A binder to this site on a nuclear transport factor 2 family protein from Mycobacteriales had to suit a chemically mixed surface. The site consisted mostly of loops, in which nonpolar prolines and leucines lay among charged glutamates and exposed backbone groups. Covering the former without leaving the latter short of polar partners was the central problem.

Target sequence: MNTDDSRVSWAPGSEEVRRAFTVFIDALNSGESQTIEALSCELAPSLPPEPGTTTVVDVRAITIEGANARVDAQTFHSAPGESASDAERINSGWNFVREAGAWKYCPLMWERGGAG

Starting minibinder, 71 residues: NKLAKYEFRNYLRQAVGLSKMLPEASPEKRERIFKNIENALKAMGMTPEEFIEVVREEAPEYVKYLEEYFN

Modelled complex:
């Protein structure tokens, strides 16, 4: 059975961006700061990992414009000890830039688009 | 249209974290850092004056860089 994750069929290169997003979320949830830093762009602040778990409910869109990409996803964040059913689901944008031959997580490179 | 509490906290953490990168950044990198700080403040609906007070409380040694830019 080969139902793959690429049922979301966006622009060329979107599978690589989606994989970068998945790998980054896994690193974030593992709390491994060196891995998070290695997966982040030069302009990303070095922050302690936030306690808790970010869960991806759905990947809604992947937008690629040159060396910039954005993953629009429905996610929620559960604090330690918090039930997943209590966590607020949000529509969140995750920005990536192409650095050193890889897509790196790069918060704040774009304003929240369309919101004004 | 409003940010969830988690989103607001994340933008604020990111803006404070960016501020801590300013002392070692080249002038060109500082401009990019400040643009990203501005993007975070805009997303939060926070004024530079309000943000500087947050930094003054949490990381006062970085306030001078912010005052220089936002004045």

Nothing was tested at the bench; all structures and effects on binding were computed predictions.

In the starting model, the binder's helix 1 ran from target His77 and Ile90, past Glu50, to Pro45 and Leu43. Helix 2 met target Glu42, Leu43 and Leu108. A script chose the mutations, and each candidate was made from, and compared with, the running best.

## Candidate 1: Arg9 to Tyr

Binder Arg9, in helix 1, formed a salt bridge with target Glu50. Changing it to Tyr was predicted to impair binding, and the starting design was kept. The ring lay against Glu50, which probably made a poor substitute for pairing opposite charges.

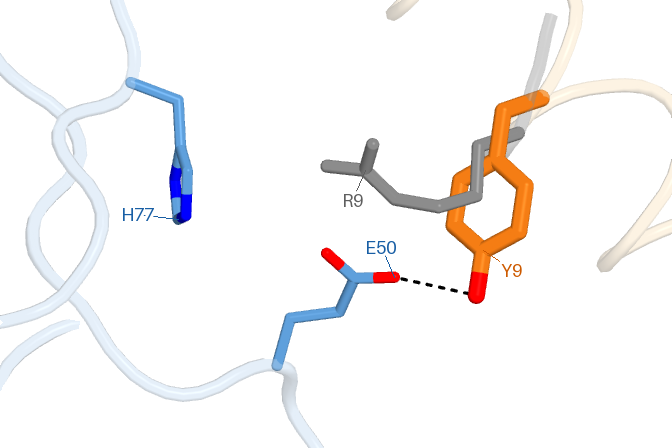
Binder Arg9 to Tyr, with the old side chain in gray, the new one in orange, and target Glu50 and His77 in blue. The close-ups each come from a single predicted structure, whose polar contacts are dashed; the text follows the consensus of the predictions, so the two can differ.

## Candidate 2: Asn10 to Gln

Binder Asn10, in helix 1, only grazed target Glu50. With Gln the modelled interface improved, and this candidate became the running best. Gln10 hydrogen-bonded to Glu50, suggesting that the extra methylene brought the amide within reach.

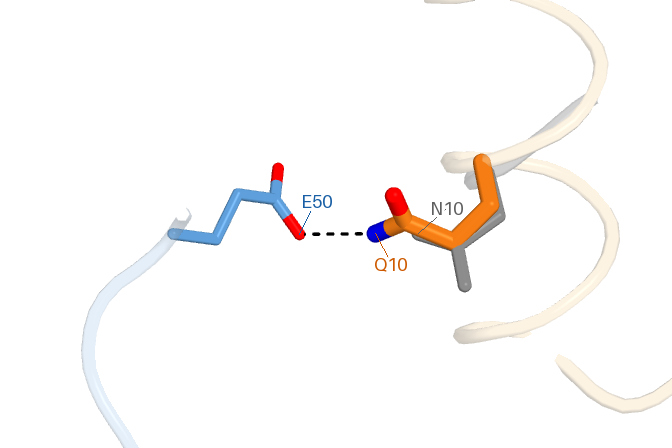
Binder Asn10 to Gln, beside target Glu50.

## Candidate 3: Arg13 to Glu, Lys29 to Val, Ile33 to Val

Binder Arg13, in helix 1, lay against target Leu47 and Glu50, formed a salt bridge with the latter and hydrogen-bonded to the Pro48 backbone. In helix 2, Lys29 rested on target Leu43 and Ile33 brushed it. The modelled interface deteriorated sharply, and the mutations were dropped. No reliable binding arrangement emerged. Repulsion between Glu13 and target Glu50 was a plausible cause, though not separable from the valines' effects.

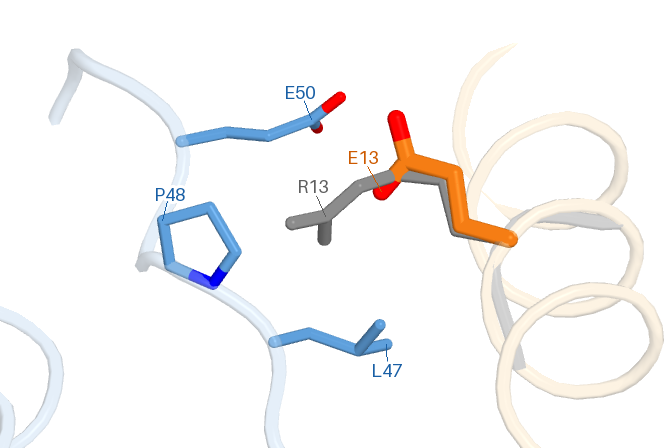
Binder Arg13 to Glu, overlaid on the earlier design's pose, with target Leu47, Pro48 and Glu50.

## Candidate 4: Gln10 to His, Met21 to Tyr, Asn39 to Met

In the binder's helix 1, Gln10 hydrogen-bonded to target Glu50, and Met21 covered target Leu43 and Pro45. Asn39, in helix 2, hydrogen-bonded to the target Leu108 backbone. Together the mutations were predicted to impair binding severely and were discarded. The binder could not be placed with confidence; lost hydrogen bonds or added bulk might have been responsible.

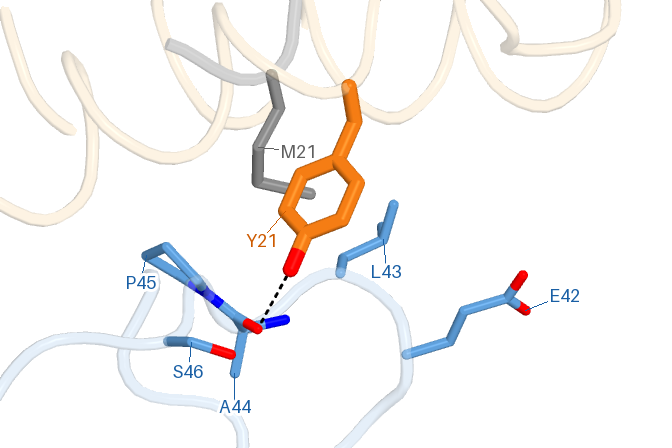
Binder Met21 to Tyr, with target residues Glu42 through Ser46.

## Candidate 5: Leu18 to Trp

Binder Leu18, in helix 1, rested on target Pro45. Trp left predicted binding about the same and was not adopted. The indole contacted target Pro45, Pro107 and Met109 and hydrogen-bonded to the Leu43 backbone. Losses elsewhere may have offset these gains: binder Tyr11 traded target Leu108 for Met109, Gln14 left target Pro107, and Asn39 lost its hydrogen bond.

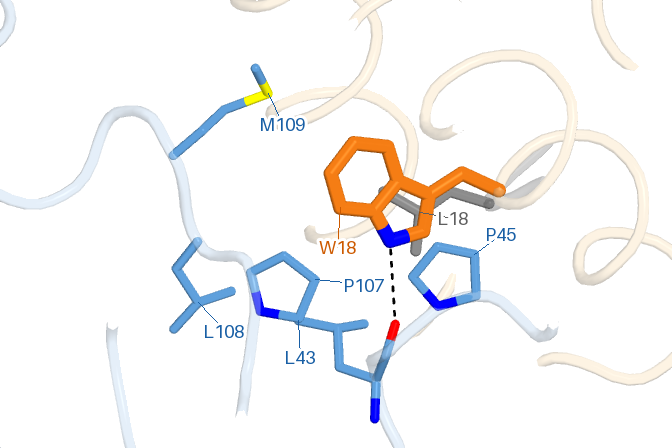
Binder Leu18 to Trp, with target Leu43, Pro45, Pro107 and Met109.

## Candidate 6: Gln14 to Phe

Binder Gln14, in helix 1, contacted target Pro107. On mutation to Phe the modelled interface deteriorated, so Gln stayed. The ring reached target Pro45, Pro107 and Leu108, but binder Asn39 lost its hydrogen bond to Leu108. A rigid ring may have fitted only by displacing its neighbours.

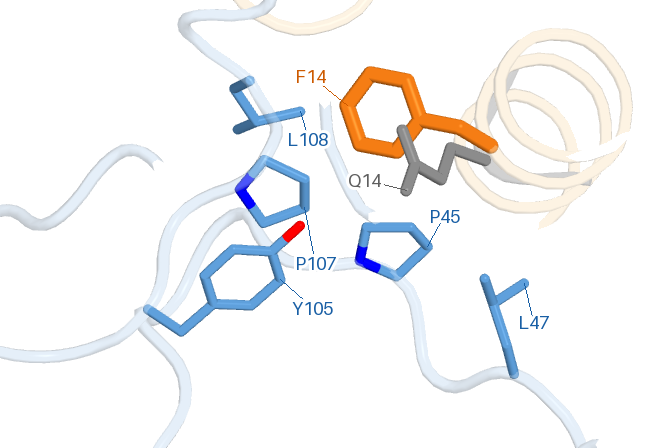
Binder Gln14 to Phe, with target Pro45, Pro107 and Leu108.

## Candidate 7: Tyr6 to Arg

Binder Tyr6, early in helix 1, sat against His77 on a target strand. Arg was predicted to impair binding greatly and was rejected. It still touched His77, but other contacts disappeared, including that of binder Glu7 with target Ile90. A flexible, charged chain probably seated this end of the helix less well than the ring.

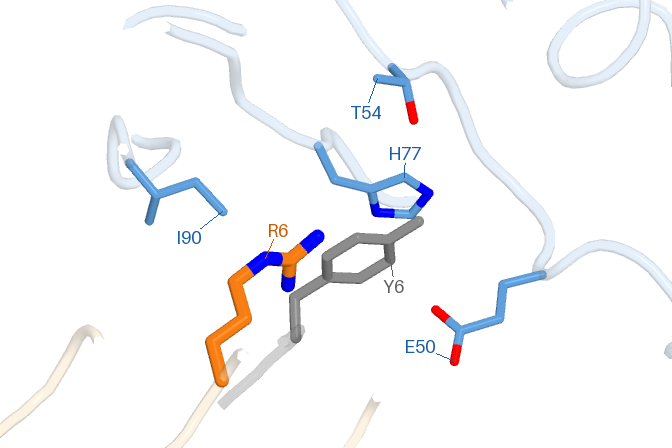
Binder Tyr6 to Arg, with target Glu50, Thr54, His77 and Ile90.

## Candidate 8: Asn39 to Ser

Binder Asn39 linked helix 2 to the target Leu108 backbone by a hydrogen bond. The modelled interface deteriorated with Ser, and Asn was retained. Although polar, Ser made no lasting target contact, presumably because it was too short.

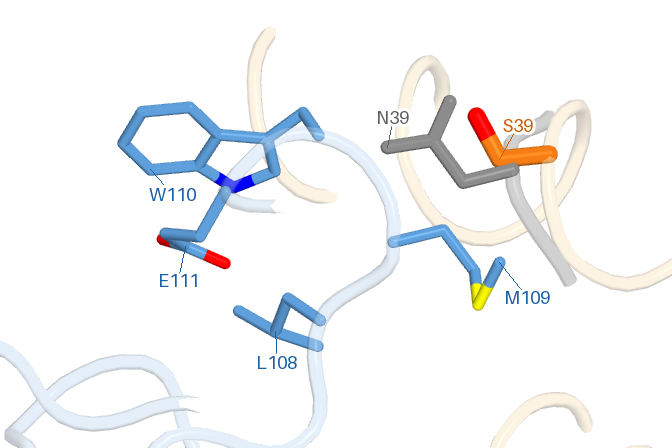
Binder Asn39 to Ser, with target residues Leu108 through Glu111.

## Candidate 9: Arg13 to Phe

Binder Arg13 engaged target Leu47, Glu50 and the Pro48 backbone. Its replacement by Phe was predicted to impair binding severely, leaving the running best unchanged. The model found no dependable placement for the binder. Like Glu earlier, Phe offered neither positive charge nor a side-chain hydrogen-bond donor, which suggested that this loop favored the guanidinium group.

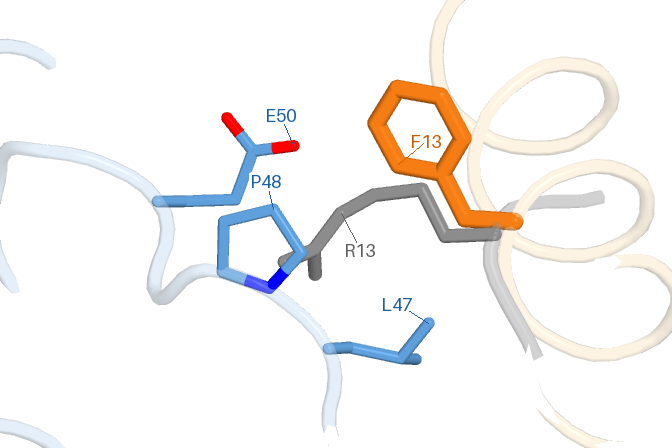
Binder Arg13 to Phe, with target Leu47, Pro48 and Glu50.

## Candidate 10: Arg32 to Lys

Binder Arg32, in helix 2, leaned on target Leu43. Lys was predicted to improve binding and joined Gln10 in the running best. It kept the positive charge and the same partner, so the contacts did not explain the gain.

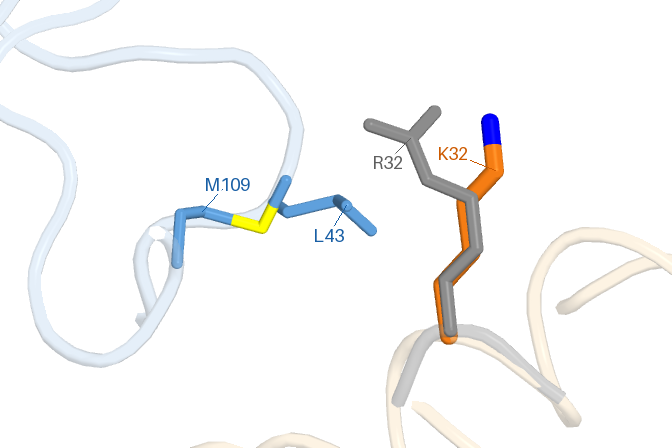
Binder Arg32 to Lys, with target Leu43 and Met109.

## Candidate 11: Gln14 to Leu

Binder Gln14 now touched target Pro107 and Leu108. With Leu in its place the modelled interface deteriorated, and the candidate was set aside. Leu14 contacted target Pro45, Leu47, Pro107 and Met109, while binder Asn39 and Ala40 lost their interactions with target Leu108. In this background, the added nonpolar contact apparently did not repay the disturbance to helix 2.

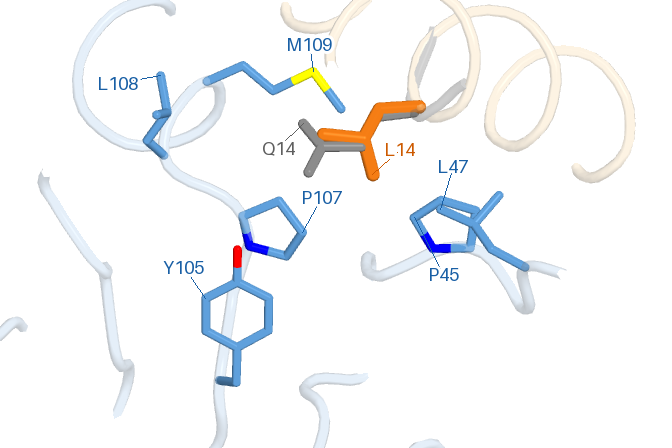
Binder Gln14 to Leu, with target Pro45, Leu47, Pro107 and Met109.

## Candidate 12: Ala4 to Pro, Tyr6 to Trp, Ala40 to Phe

Binder Ala4, in a loop, skimmed target Glu88 and Ile90; Tyr6 met target His77; and Ala40, in helix 2, met target Leu108. The modelled interface deteriorated greatly, and none of the mutations was kept. Pro4 reached target Ile90, Trp6 added target Glu50 and Ile90, and Phe40 added target Met109. However, binder Lys29 lost its salt bridge to target Glu42, and binder Tyr11 and Asn39 lost interactions with Leu108. The larger residues may have crowded the interface, but no single mutation could be blamed.

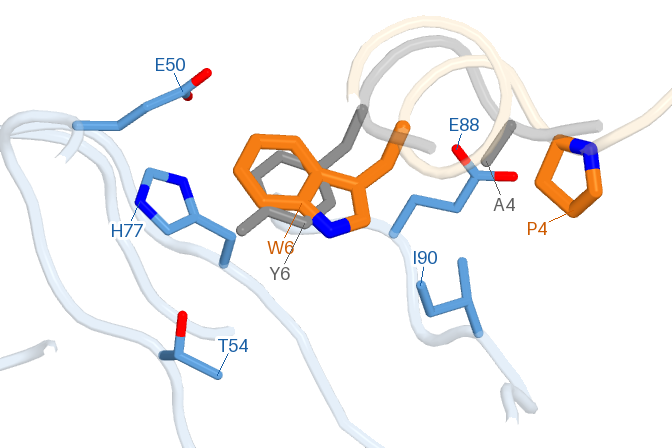
Binder Tyr6 to Trp and Ala4 to Pro, with target Glu50, His77, Glu88 and Ile90.

## Candidate 13: Glu7 to Ser, Leu18 to Ile, Ala40 to Thr

Binder Glu7 (helix 1), Leu18 and Ala40 rested on target Ile90, Pro45 and Leu108, respectively. This set was predicted to impair binding strongly and was dropped. The binder's position became uncertain. Shortening residue 7 or introducing β-branched residues, which tend to suit helices less well, could have contributed.

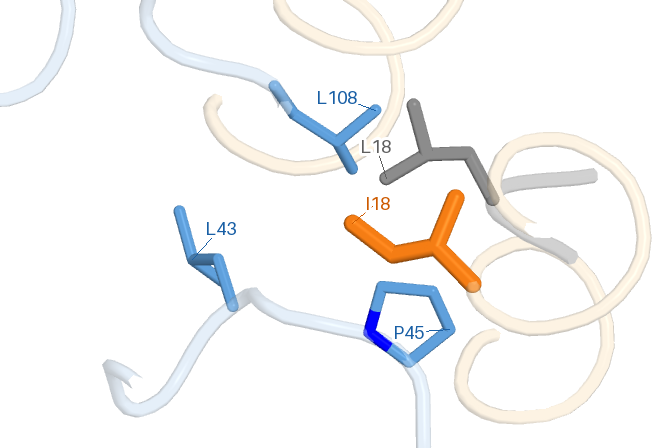
Binder Leu18 to Ile, with target Leu43, Pro45 and Leu108.

## Candidate 14: Tyr6 to His

Binder Tyr6, against target His77, was exchanged for a smaller aromatic residue. The modelled interface deteriorated sharply, and Tyr remained. His6 still met His77, and binder Tyr11 gained contact with target Trp110, so the contacts gave no clear explanation. Aromaticity alone seemed insufficient here.

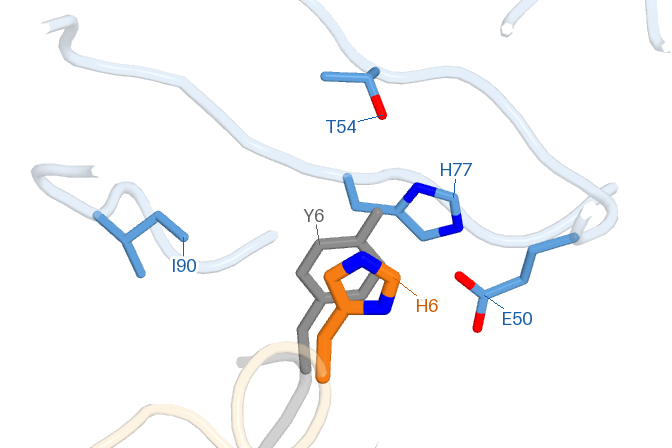
Binder Tyr6 to His, with target Glu50, Thr54, His77 and Ile90.

## Candidate 15: Leu18 to Pro, Lys29 to Arg, Lys32 to Val

Binder Leu18 contacted target Pro45. Both binder lysines lay against target Leu43, with Lys29 also forming a salt bridge to target Glu42. The combination was predicted to impair binding severely and was rejected. No trustworthy complex was obtained. Proline, lacking a backbone NH, may have disrupted helix 1, although its effect was not isolated.

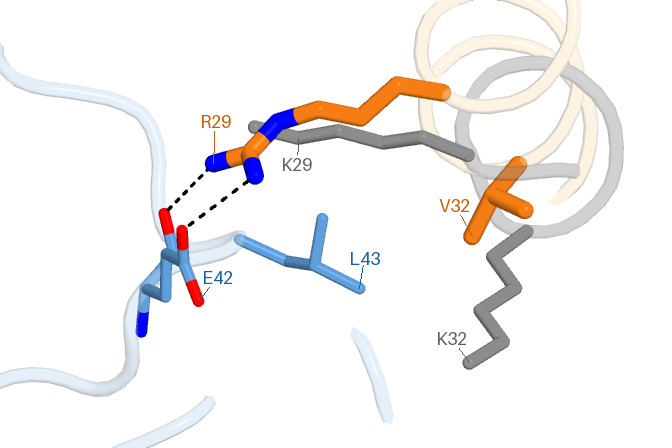
Binder Lys29 to Arg and Lys32 to Val, with target Glu42 and Leu43.

## Candidate 16: Tyr6 to Asp

The binder ring adjoining target His77 gave way to a short acidic side chain. The modelled interface deteriorated greatly, and the running best stood. Asp6 had no persistent target contact, and binder Glu7 parted from target Ile90. The missing ring was a likely cause, perhaps compounded by negative charge near target Glu50.

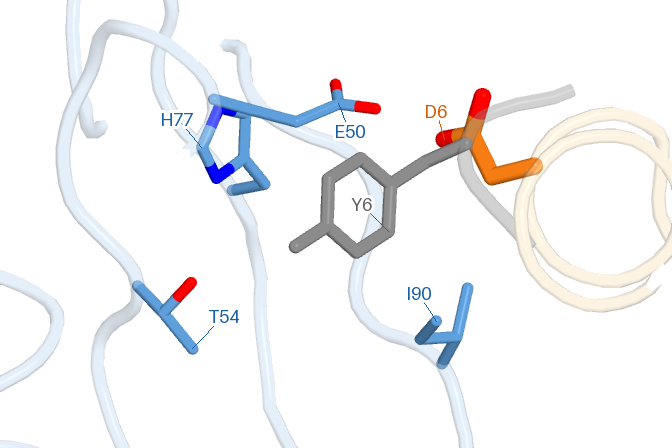
Binder Tyr6 to Asp, with target Glu50, Thr54, His77 and Ile90.

## Candidate 17: Gln14 to Leu, Leu18 to Trp, Lys35 to Phe

Binder Gln14 touched target Pro107 and Leu108, Leu18 touched target Pro45, and Lys35, in helix 2, had no regular target partner. The modelled interface improved, and all three mutations entered the running best.

Leu14 and Trp18, a helical turn apart, both covered target Pro45 and Pro107. Leu14 also reached target Leu47, while Trp18 met target Met109 and hydrogen-bonded to the Leu43 backbone. Phe35 only brushed Met109. Binder Tyr11, Asn39 and Ala40 gave up their interactions with target Leu108 and engaged Met109 instead.

Leu14 alone had been unfavorable, and Trp18 alone neutral in an earlier background. Together they may have formed a nonpolar surface broad enough to repay the rearrangement, but a contribution from Phe35 could not be excluded.

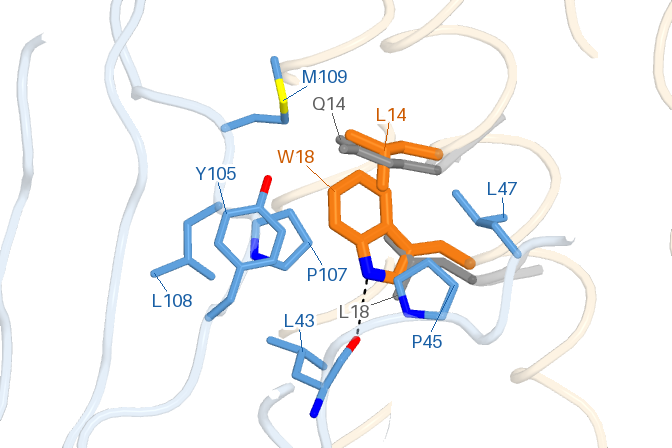
Binder Gln14 to Leu and Leu18 to Trp, with target Leu43, Pro45, Leu47, Pro107 and Met109.

## Candidate 18: Glu7 to Thr

Binder Glu7 lay against Ile90 on a target strand. Thr was predicted to impair binding greatly and was not kept. It made no stable target contact, and the binder shifted, separating its Ala4, Tyr6 and Gln10 from target Glu88, His77 and Glu50, respectively. Glutamate's longer chain had probably helped to brace this end of helix 1.

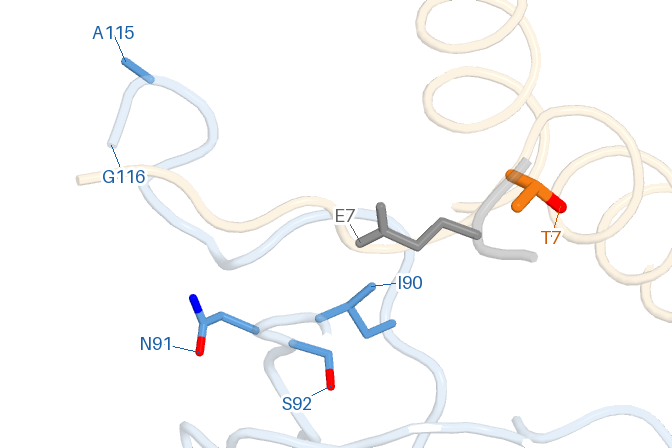
Binder Glu7 to Thr, with target Ile90, Asn91 and Ser92.

## Candidate 19: Lys42 to Arg

Binder Lys42, in helix 2, made marginal contact with target Glu111. Predicted binding was essentially unchanged with Arg, so Lys stayed. Arg42 found no consistent target partner, as might be expected at the rim of the interface.

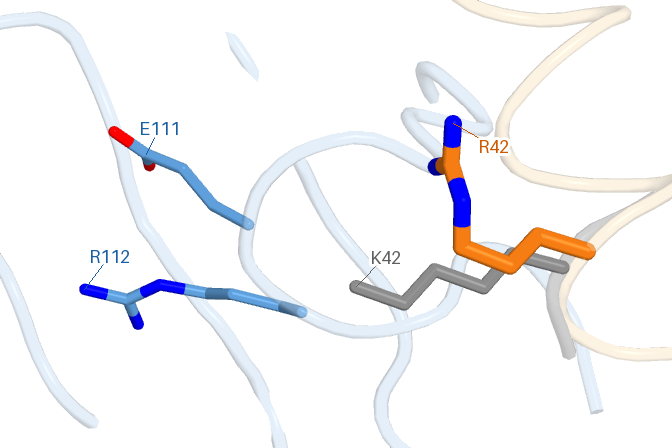
Binder Lys42 to Arg, with target Glu111 and Arg112.

## The resulting design

Candidate 17 was the overall best, carrying Asn10 to Gln, Gln14 to Leu, Leu18 to Trp, Arg32 to Lys and Lys35 to Phe. Its interface was modelled with confidence and was greatly improved over that of the starting design.

Final sequence: NKLAKYEFRQYLRLAVGWSKMLPEASPEKREKIFFNIENALKAMGMTPEEFIEVVREEAPEYVKYLEEYFN

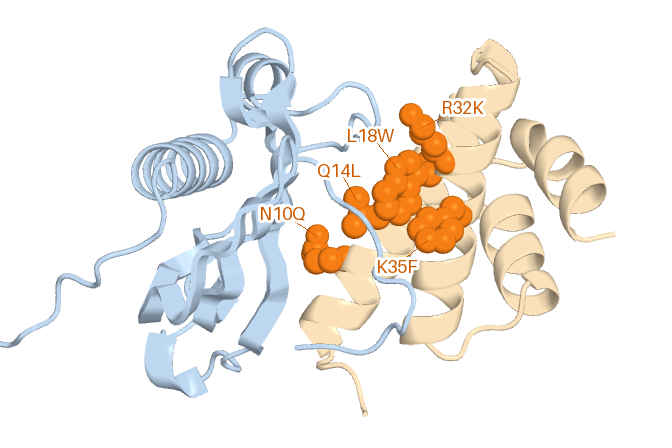
The final complex, with the target in pale blue, the binder in pale orange and the side chains that differ from the start as orange spheres.

The predictions favored a binder whose helix 1 matched each part of the site in turn. At one end, they favored Tyr6 and the long side chain of Glu7 against target His77 and Ile90. In the middle, they favored cationic or hydrogen-bonding residues, Arg9, Gln10 and Arg13, around target Glu50 and the Pro48 backbone. Further along, nonpolar Leu14, Trp18 and Met21 covered the target patch around Pro45 and Pro107, although Leu14 and Trp18 gave a predicted gain only when introduced together with Phe35. On helix 2, the preferred residues were Lys32 beside target Leu43 and Asn39 within hydrogen-bonding reach of the target backbone at Leu108 or Met109.

The predictions disfavored replacing binder Tyr6, removing the positive charge at positions 9 or 13, and shortening residues 7 or 39. Nor did they reward bulk for its own sake, since larger side chains often gained local contacts at the expense of others across the interface.